Editing an antibody against an anti-sigma factor antagonist

The target was an anti-sigma factor antagonist, a type of bacterial protein that helps regulate transcription. Its binding site lay mostly on helices and their adjoining loops, a surface mixing hydrophobic and charged side chains. The binder was an antibody's pair of variable domains. All structures and binding effects described here were computed, and none was measured.

Target sequence: MEIEHRKDVKADIMTVKGRMDAITTAEFDKKIEEIIQQKGNTIIVDFSGLDYISSAGLRSILSASKKLKGKGGTIILTALKDVVRDVFEISGFSSILTIHESVEKALVEI

Starting antibody: VH: EVQLVESGGGLIQPGGSLRLSCVVSGFTVSSYAMSWIRQAPGKGLEWVSVIYKSGYTFYADSVKGRFTISRDSSQNTLYLQMNSLRAEDTAVYYCARVERAFHAWGQGTLVTVSS VL: DIQMTQSPSPLSASVGDRVTITCQASQDVDNSANWYQQKPGKAPKLLIHDASTLEAGVPSRFSGSGSGTDFTFTISSLQPEDIATYYCQQLFDFQFTFGGGTKVEIK

Co-folded model of the target and the binder:
Amino acid sequence: MEIEHRKDVKADIMTVKGRMDAITTAEFDKKIEEIIQQKGNTIIVDFSGLDYISSAGLRSILSASKKLKGKGGTIILTALKDVVRDVFEISGFSSILTIHESVEKALVEI
Amino acid sequence: EVQLVESGGGLIQPGGSLRLSCVVSGFTVSSYAMSWIRQAPGKGLEWVSVIYKSGYTFYADSVKGRFTISRDSSQNTLYLQMNSLRAEDTAVYYCARVERAFHAWGQGTLVTVSS
Amino acid sequence: DIQMTQSPSPLSASVGDRVTITCQASQDVDNSANWYQQKPGKAPKLLIHDASTLEAGVPSRFSGSGSGTDFTFTISSLQPEDIATYYCQQLFDFQFTFGGGTKVEIK
Repeated sequence: MEIEHRKDVKADIMTVKGRMDAITTAEFDKKIEEIIQQKGNTIIVDFSGLDYISSAGLRSILSASKKLKGKGGTIILTALKDVVRDVFEISGFSSILTIHESVEKALVEI
Repeated sequence: EVQLVESGGGLIQPGGSLRLSCVVSGFTVSSYAMSWIRQAPGKGLEWVSVIYKSGYTFYADSVKGRFTISRDSSQNTLYLQMNSLRAEDTAVYYCARVERAFHAWGQGTLVTVSS
Repeated sequence: DIQMTQSPSPLSASVGDRVTITCQASQDVDNSANWYQQKPGKAPKLLIHDASTLEAGVPSRFSGSGSGTDFTFTISSLQPEDIATYYCQQLFDFQFTFGGGTKVEIK
């Protein structure tokens, strides 16, 4: 799993590539915590390169969302594809989280 | 009208193999996630397997490596291939269409694994 | 795996009683919990999805609430036709696990 981070005027943008599973979620969690400690409160996640997500990955995202919400912030997901989109539909993440088709769309809406 | 009809259950010895079928109508089998659920006599419901619209599959730990879920859109049929059957696999097997829950169920087919 | 623990099991009540069944998830499942009714010899029937959304055609005496790890299913006034086994289920992750079931009987 590869994570890139850039700061935009409106949000911190994380690009996640590869697999998000029990082995790799610690890197995602660490990055979320770093952004929060740097006073980031809106995080946009670009999942266009995410090919797989496990139960551990889903839980990591839920945990990040609740942590940010508790601090007055938010996490926004973007660009879900293929099996990842199917998993998010069944799990009901679209009723819990804001999901947009692209990072650009998410930036317009905030 | 949405209908799901399971078949292929029966009596089999331990170590044997059996394939269950679930013929669906009123929708295309590949347009929804589909699941198998089982219930041992006098016991509760146990989820067995799911196949997503994308074709991605998951299994309960108790059946992983022995059971294979699949589908055939031309026959509008969901399958469960069960190998290396054990006595504890004895159950009524249901198929279900998955959305935010298991909204539509079949009537079930009985599999008995006994010496 | 996410375990779902139901209580009580079994449950006896009188017609007209308020019946409450609880379900506890071993991990946070947000609102991704469902409730099913199963009468003897029949397939399960969905009653409630997304913790509190009543399925179409289900009587209003059935309700659900909760989020995270703690979920409650209520029959506001038990009717004779409500004799059944009730199951909770999580759909948060790929394992779609069920609770152990609560058999509701009339005293």

Residues are numbered sequentially along each chain. At the start, the heavy chain's second and third binding loops, H2 and H3, covered the target from Val83 to Gly92. The light chain's first and third loops, L1 and L3, reached target Arg59, Leu62, Lys66 and Phe93, and the chains met over target Ile90. Each candidate was made from the best design so far, the incumbent, and compared with it.

The first candidate combined heavy-chain Lys53 to Ile and Phe58 to Ser with light-chain Asp28 to Phe. The predicted effect was strongly negative. In H2, Lys53 had formed a salt bridge with target Glu89 and Phe58 had grazed target Tyr52, while Asp28 in L1 had paired with target Lys66. Removing those charges may have been costly, but the complex could not be modelled reliably, and the starting design stayed.

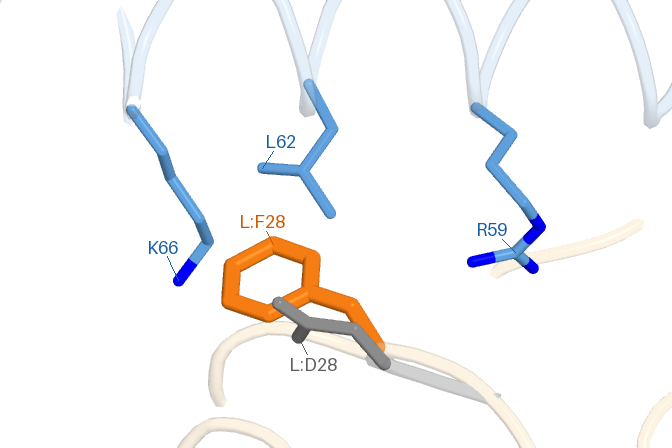
Light-chain Asp28 to Phe is overlaid on the earlier pose near target Arg59, Leu62 and Lys66, with the old side chain gray, the new one orange and target residues blue. Here and below, any dashes link polar atoms that lie close in one sampled model; the text counts only contacts that most of the models share.

Light-chain Asn31 to Phe, in L1, was predicted to be beneficial. The asparagine had only brushed target Ser95 and Ile96, and the phenylalanine made no consistent contact in this model, so the contacts did not explain the gain. This candidate became the incumbent.

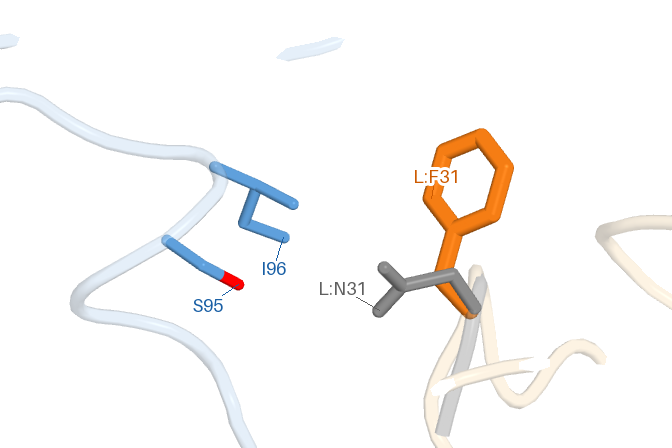
Light-chain Asn31 to Phe is shown with target Ser95 and Ile96.

Next came heavy-chain Lys53 to Ala with light-chain Leu91 to Thr and Phe94 to Ser. Predicted affinity decreased sharply, and the edits were dropped. Lys53 had supplied the bridge to target Glu89. In L3, Leu91 had rested on target Ile90, and Phe94 on target Ile53, Ser54, Leu58 and Val87. The smaller replacements probably gave up both charge pairing and hydrophobic burial, though no dependable structure emerged to show it.

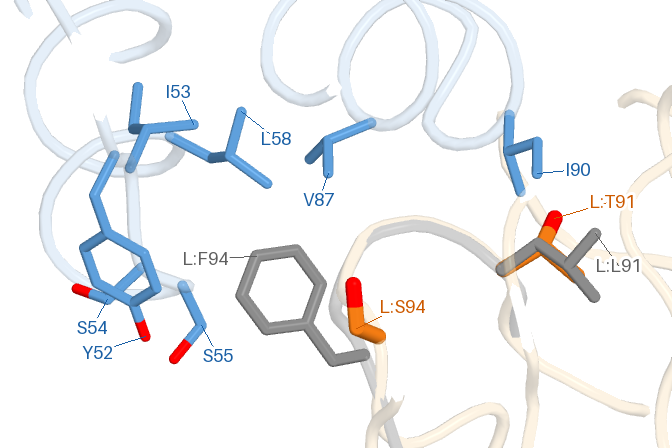
Light-chain Phe94 to Ser and Leu91 to Thr appear with target residues including Ile53, Leu58, Val87 and Ile90.

Heavy-chain Tyr52 to Glu, together with light-chain Asp28 to Val and Phe94 to Leu, was predicted to be highly deleterious. The H2 tyrosine had lain across target Asp86, Val87 and Ile90, where glutamate would put a negative charge beside an acid and hydrophobic groups. The other edits removed the partner of target Lys66 and the ring against target Val87. The antibody's placement was uncertain, and no single edit could be blamed.

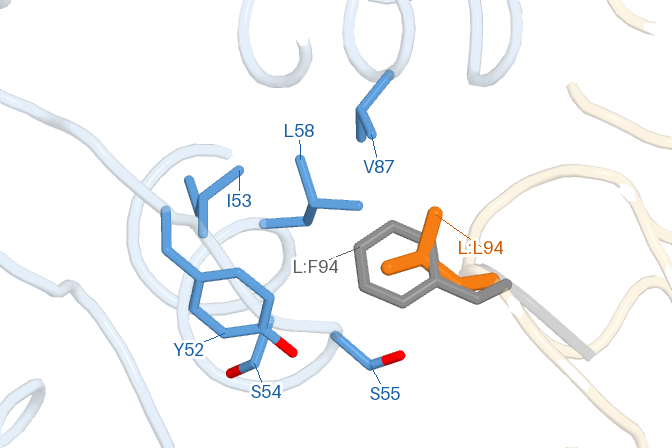
Light-chain Phe94 to Leu is overlaid on the earlier pose near target Ile53, Ser54, Leu58 and Val87.

Light-chain Asp28 to Phe was then tried alone, and predicted affinity decreased. Besides pairing with target Lys66, the aspartate had touched target Leu62 and hydrogen-bonded through its backbone to target Arg59. Phenylalanine found no lasting contact. Nearby, light-chain Gln27 stopped leaning on target Arg59, and light-chain Asp30 lost its own bridge to target Lys66, suggesting that the disturbance spread along L1.

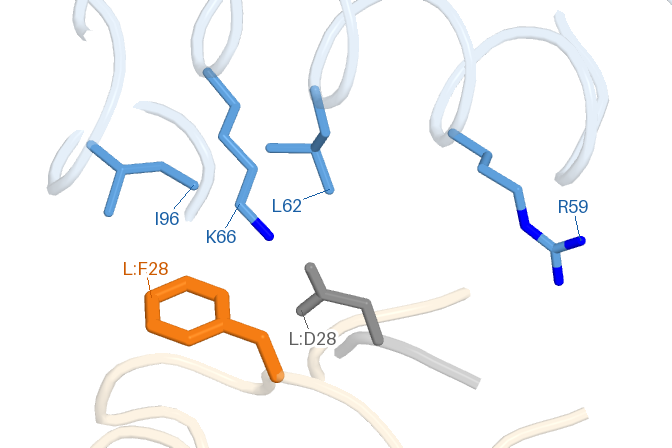
Light-chain Asp28 to Phe is shown with target Arg59, Leu62, Lys66 and Ile96.

For light-chain Leu91 to Phe, the predicted effect was strongly negative. Leucine had sat against target Ile90, whereas the edited antibody could not be placed with confidence. A larger, rigid ring may not have fitted where the two antibody chains met.

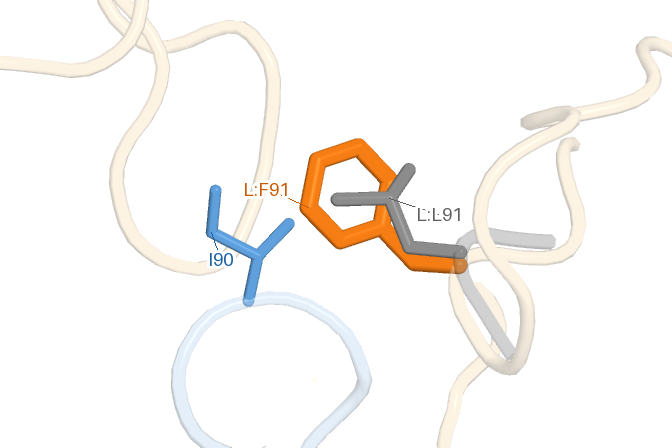
Light-chain Leu91 to Phe appears beside target Ile90.

Heavy-chain Val98 to Ile, in H3, was predicted to be neutral. Both branched hydrophobic side chains rested on target Ile90, so the extra carbon apparently added little. The incumbent kept valine.

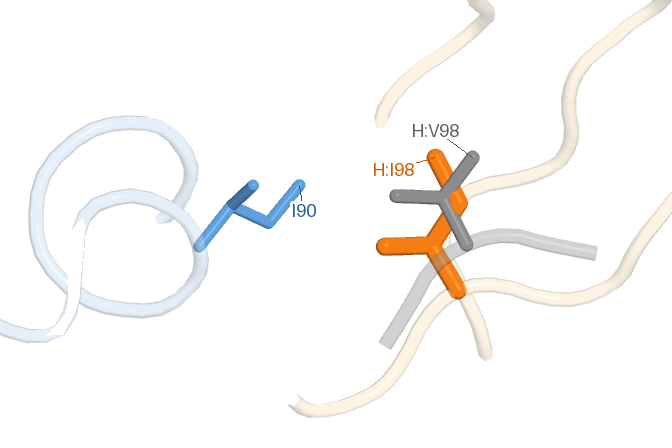
Heavy-chain Val98 to Ile appears beside target Ile90.

Light-chain Phe94 to Tyr left predicted affinity about the same. The ring stayed against target Ile53 and Val87, exchanged target Ser54 and Leu58 for target Tyr52, and gained a hydrogen bond to the backbone of target Ile53. These changes may have cancelled out, and the candidate was not adopted.

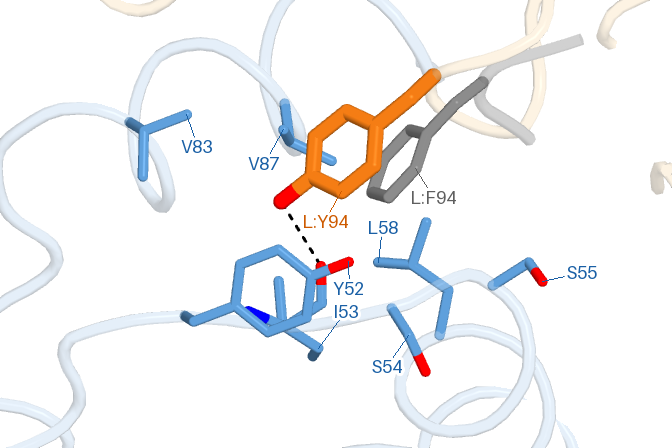
Light-chain Phe94 to Tyr is shown with target residues including Tyr52, Ile53, Leu58 and Val87.

Another candidate joined heavy-chain Ser54 to Pro and Arg100 to Gln with light-chain Phe92 to Tyr and Asp93 to Ala. It was predicted to be very harmful. Heavy-chain Ser54 had hydrogen-bonded to target Asp86 through both backbone and side chain, and proline has neither an amide hydrogen nor a hydroxyl. Arg100 in H3 had bonded to the backbone of target Ile90. In L3, Phe92 had nestled among target Leu58, Arg59, Leu62 and Phe93, and Asp93 had touched target Ser55. Without a reliable model of the complex, the cause remained unresolved.

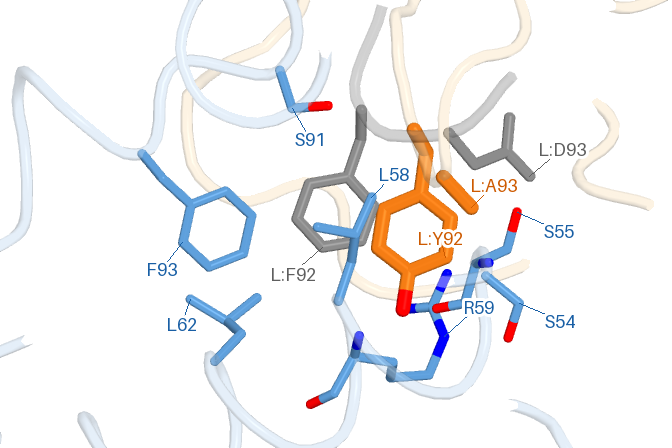
Light-chain Phe92 to Tyr and Asp93 to Ala are overlaid on the earlier pose near target Ser55, Leu58, Arg59, Leu62 and Phe93.

Heavy-chain Phe58 to Asn was predicted to be harmless, though it did not displace the incumbent. The ring's contact with target Tyr52 disappeared, while heavy-chain Ser54 gained one with target Val83. This H2 ring therefore seemed dispensable.

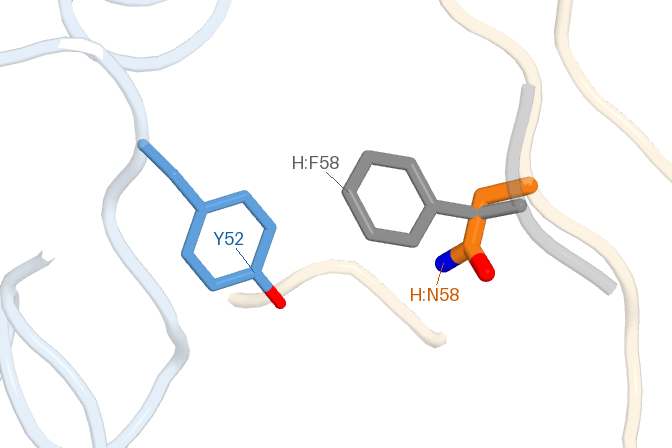
Heavy-chain Phe58 to Asn is shown with target Tyr52.

With light-chain Asp30 to Tyr, predicted affinity increased. The L1 aspartate had paired with target Lys66 and touched target Ile96, whereas tyrosine lay against target Leu62 and Phe93. Elsewhere, light-chain Asp28 lost its salt bridge, light-chain Gln27 lost packing against target Arg59, and light-chain Phe92 traded a backbone hydrogen bond to target Ser91 for contact with target Ser55. Covering the hydrophobic patch apparently outweighed the losses, and the edit was carried forward.

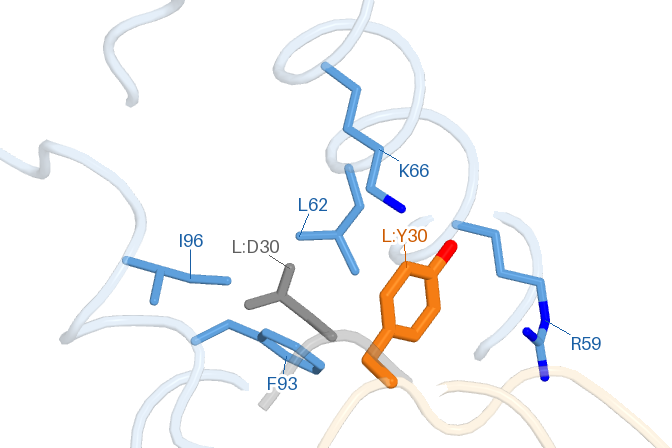
Light-chain Asp30 to Tyr appears with target Arg59, Leu62, Lys66, Phe93 and Ile96.

Heavy-chain Lys53 to Arg and Tyr56 to Arg came with light-chain Phe31 to Tyr, and the predicted effect was strongly negative. In H2, Arg53 kept the bridge to target Glu89 and added one to target Asp86, while Arg56 touched target Val83 as tyrosine had. In L1, Phe31 had by now settled against target Gly92, Phe93 and Ile96. Tyr31 lost those contacts, and light-chain Tyr30 slipped off target Phe93. Weaker coverage of that patch might explain the decline despite contacts gained elsewhere, but the arginines could also have contributed.

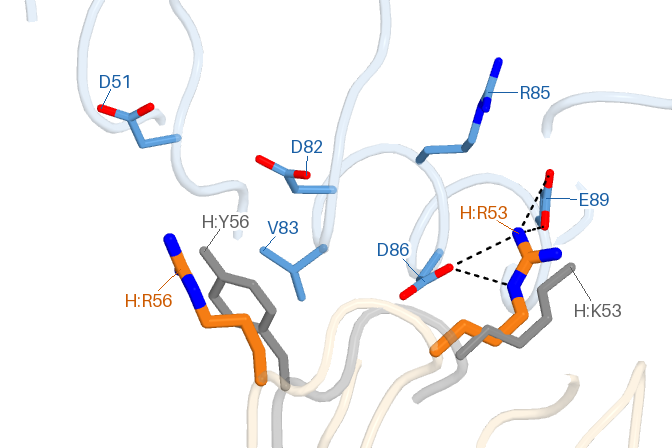
Heavy-chain Lys53 to Arg and Tyr56 to Arg are shown with target residues including Val83, Asp86 and Glu89.

The combination of heavy-chain Phe58 to Asn and Ala101 to Gly with light-chain Ala33 to Leu and Leu91 to Ser was predicted to be helpful. Light-chain Ser91 skimmed target Ile90 and Ser91, as leucine had in the incumbent. Heavy-chain Asn58 gave up faint contacts with target Tyr52 and Val83, and neither position 101 in H3 nor 33 in L1 engaged the target before or after. The contacts offered no clear explanation, but all four edits entered the incumbent.

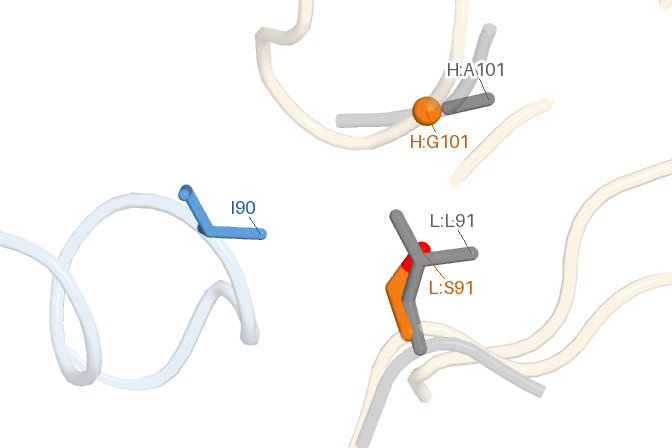
Light-chain Leu91 to Ser and heavy-chain Ala101 to Gly appear with target Ile90.

Heavy-chain Ser54 to Ala, alongside light-chain Val29 to Ile, Ser32 to Thr and Gln95 to Ser, was predicted to be neutral and was not kept. Alanine lost the side-chain hydrogen bond to target Asp86 but preserved the backbone one, hinting that the hydroxyl was optional. Thr32 in L1 replaced a hydrogen bond to the backbone of target Ser91 with packing against target Ser91 and Phe93. The other two positions made no sustained target contact.

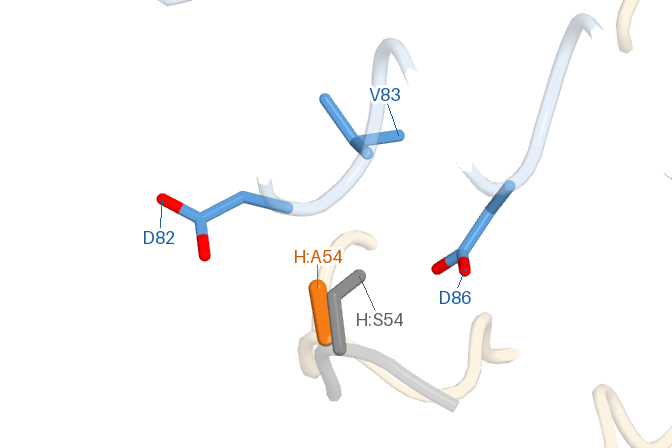
Heavy-chain Ser54 to Ala is shown with target Asp82, Val83 and Asp86.

When heavy-chain Asn58 to Ala was combined with light-chain Tyr30 to Phe and Phe31 to Arg, predicted affinity decreased. Heavy-chain position 58 remained disengaged. In L1, Phe30 kept target Leu62 but lost target Phe93, and Arg31 lost the old ring's hold on target Gly92, Phe93 and Ile96. New backbone hydrogen bonds from L3 to target Ser91 apparently did not make up for the lost hydrophobic contact.

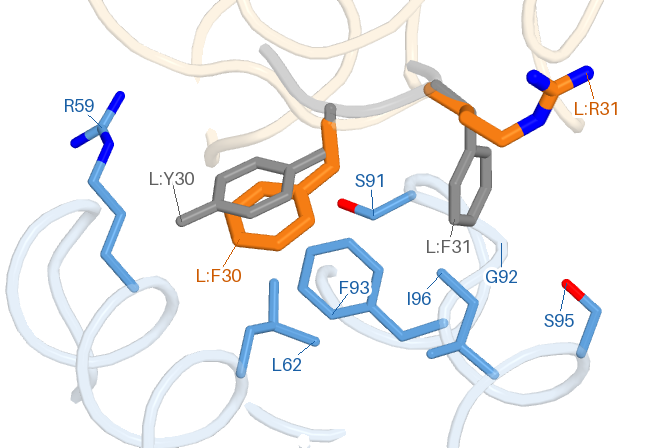
Light-chain Tyr30 to Phe and Phe31 to Arg appear with target residues including Leu62, Gly92, Phe93 and Ile96.

On its own, light-chain Val29 to Ile had a negligible predicted effect. Neither side chain at this L1 position consistently reached the target, and the incumbent stood.

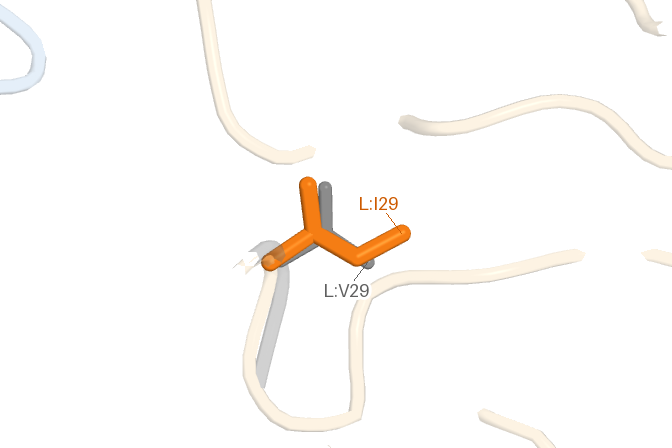
Light-chain Val29 to Ile is shown with no target residue close enough to draw.

Heavy-chain Gly55 to Ala and His103 to Thr were tried with light-chain Phe94 to Tyr. The predicted effect was positive, and all three were kept. Tyrosine retained the ring's contacts with target Tyr52 and Val87, reached target Val83, and again hydrogen-bonded to the backbone of target Ile53. Light-chain Ser32 also gained packing against target Ser91. The edited H2 and H3 positions had no stable target contact before or after. Since the tyrosine alone had been neutral earlier, the gain may have depended on its companions or on the changed incumbent.

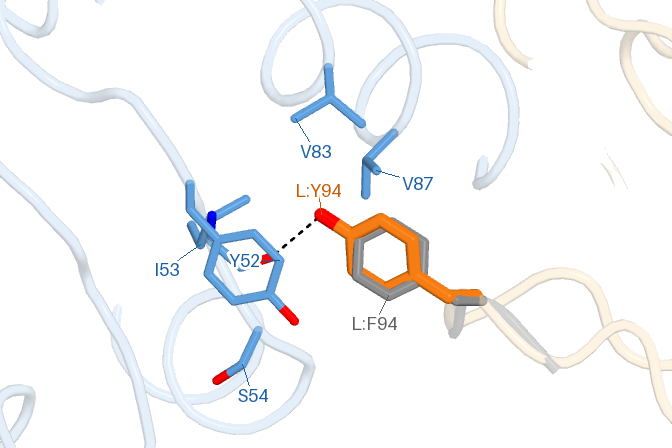
Light-chain Phe94 to Tyr is shown with target Tyr52, Ile53, Ser54, Val83 and Val87.

That candidate was the best overall, with predicted binding far better than at the start. It carried heavy-chain Gly55 to Ala, Phe58 to Asn, Ala101 to Gly and His103 to Thr, plus light-chain Asp30 to Tyr, Asn31 to Phe, Ala33 to Leu, Leu91 to Ser and Phe94 to Tyr. Its interface was modelled with confidence.

Final antibody: VH: EVQLVESGGGLIQPGGSLRLSCVVSGFTVSSYAMSWIRQAPGKGLEWVSVIYKSAYTNYADSVKGRFTISRDSSQNTLYLQMNSLRAEDTAVYYCARVERGFTAWGQGTLVTVSS VL: DIQMTQSPSPLSASVGDRVTITCQASQDVYFSLNWYQQKPGKAPKLLIHDASTLEAGVPSRFSGSGSGTDFTFTISSLQPEDIATYYCQQSFDYQFTFGGGTKVEIK

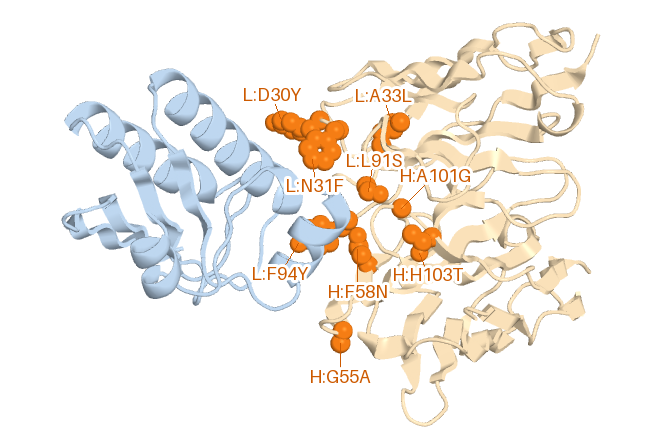
The final complex shows the target in pale blue and the antibody in pale orange, with side chains that differ from the start as orange spheres.

Against this target, the predictions favored aromatic light-chain residues over the hydrophobic surface. Tyr30 and Phe31 in L1 covered target Leu62, Phe93 and Ile96. In L3, Phe92 lay against target Leu58 and Phe93, and either Phe or Tyr suited position 94 beside target Val87. Heavy-chain Tyr52 and Val98 (or Ile) joined light-chain Phe96 around target Ile90, while heavy-chain Tyr56 covered target Val83. Polar contacts completed the interface: heavy-chain Lys53 paired with target Glu89, a small residue at heavy-chain 54 offered its backbone to target Asp86, and light-chain Gln27 and Asp28 hydrogen-bonded to target Arg59.

The clearest thing to avoid was phenylalanine at light-chain 28 or 91, each predicted to be harmful alone. The predictions also disfavored candidates that replaced heavy-chain Lys53 or light-chain Phe31, or removed the ring at light-chain 94, although those edits always came with others. Extra salt bridges or hydrogen bonds did not rescue candidates that loosened the aromatic cover on target Phe93.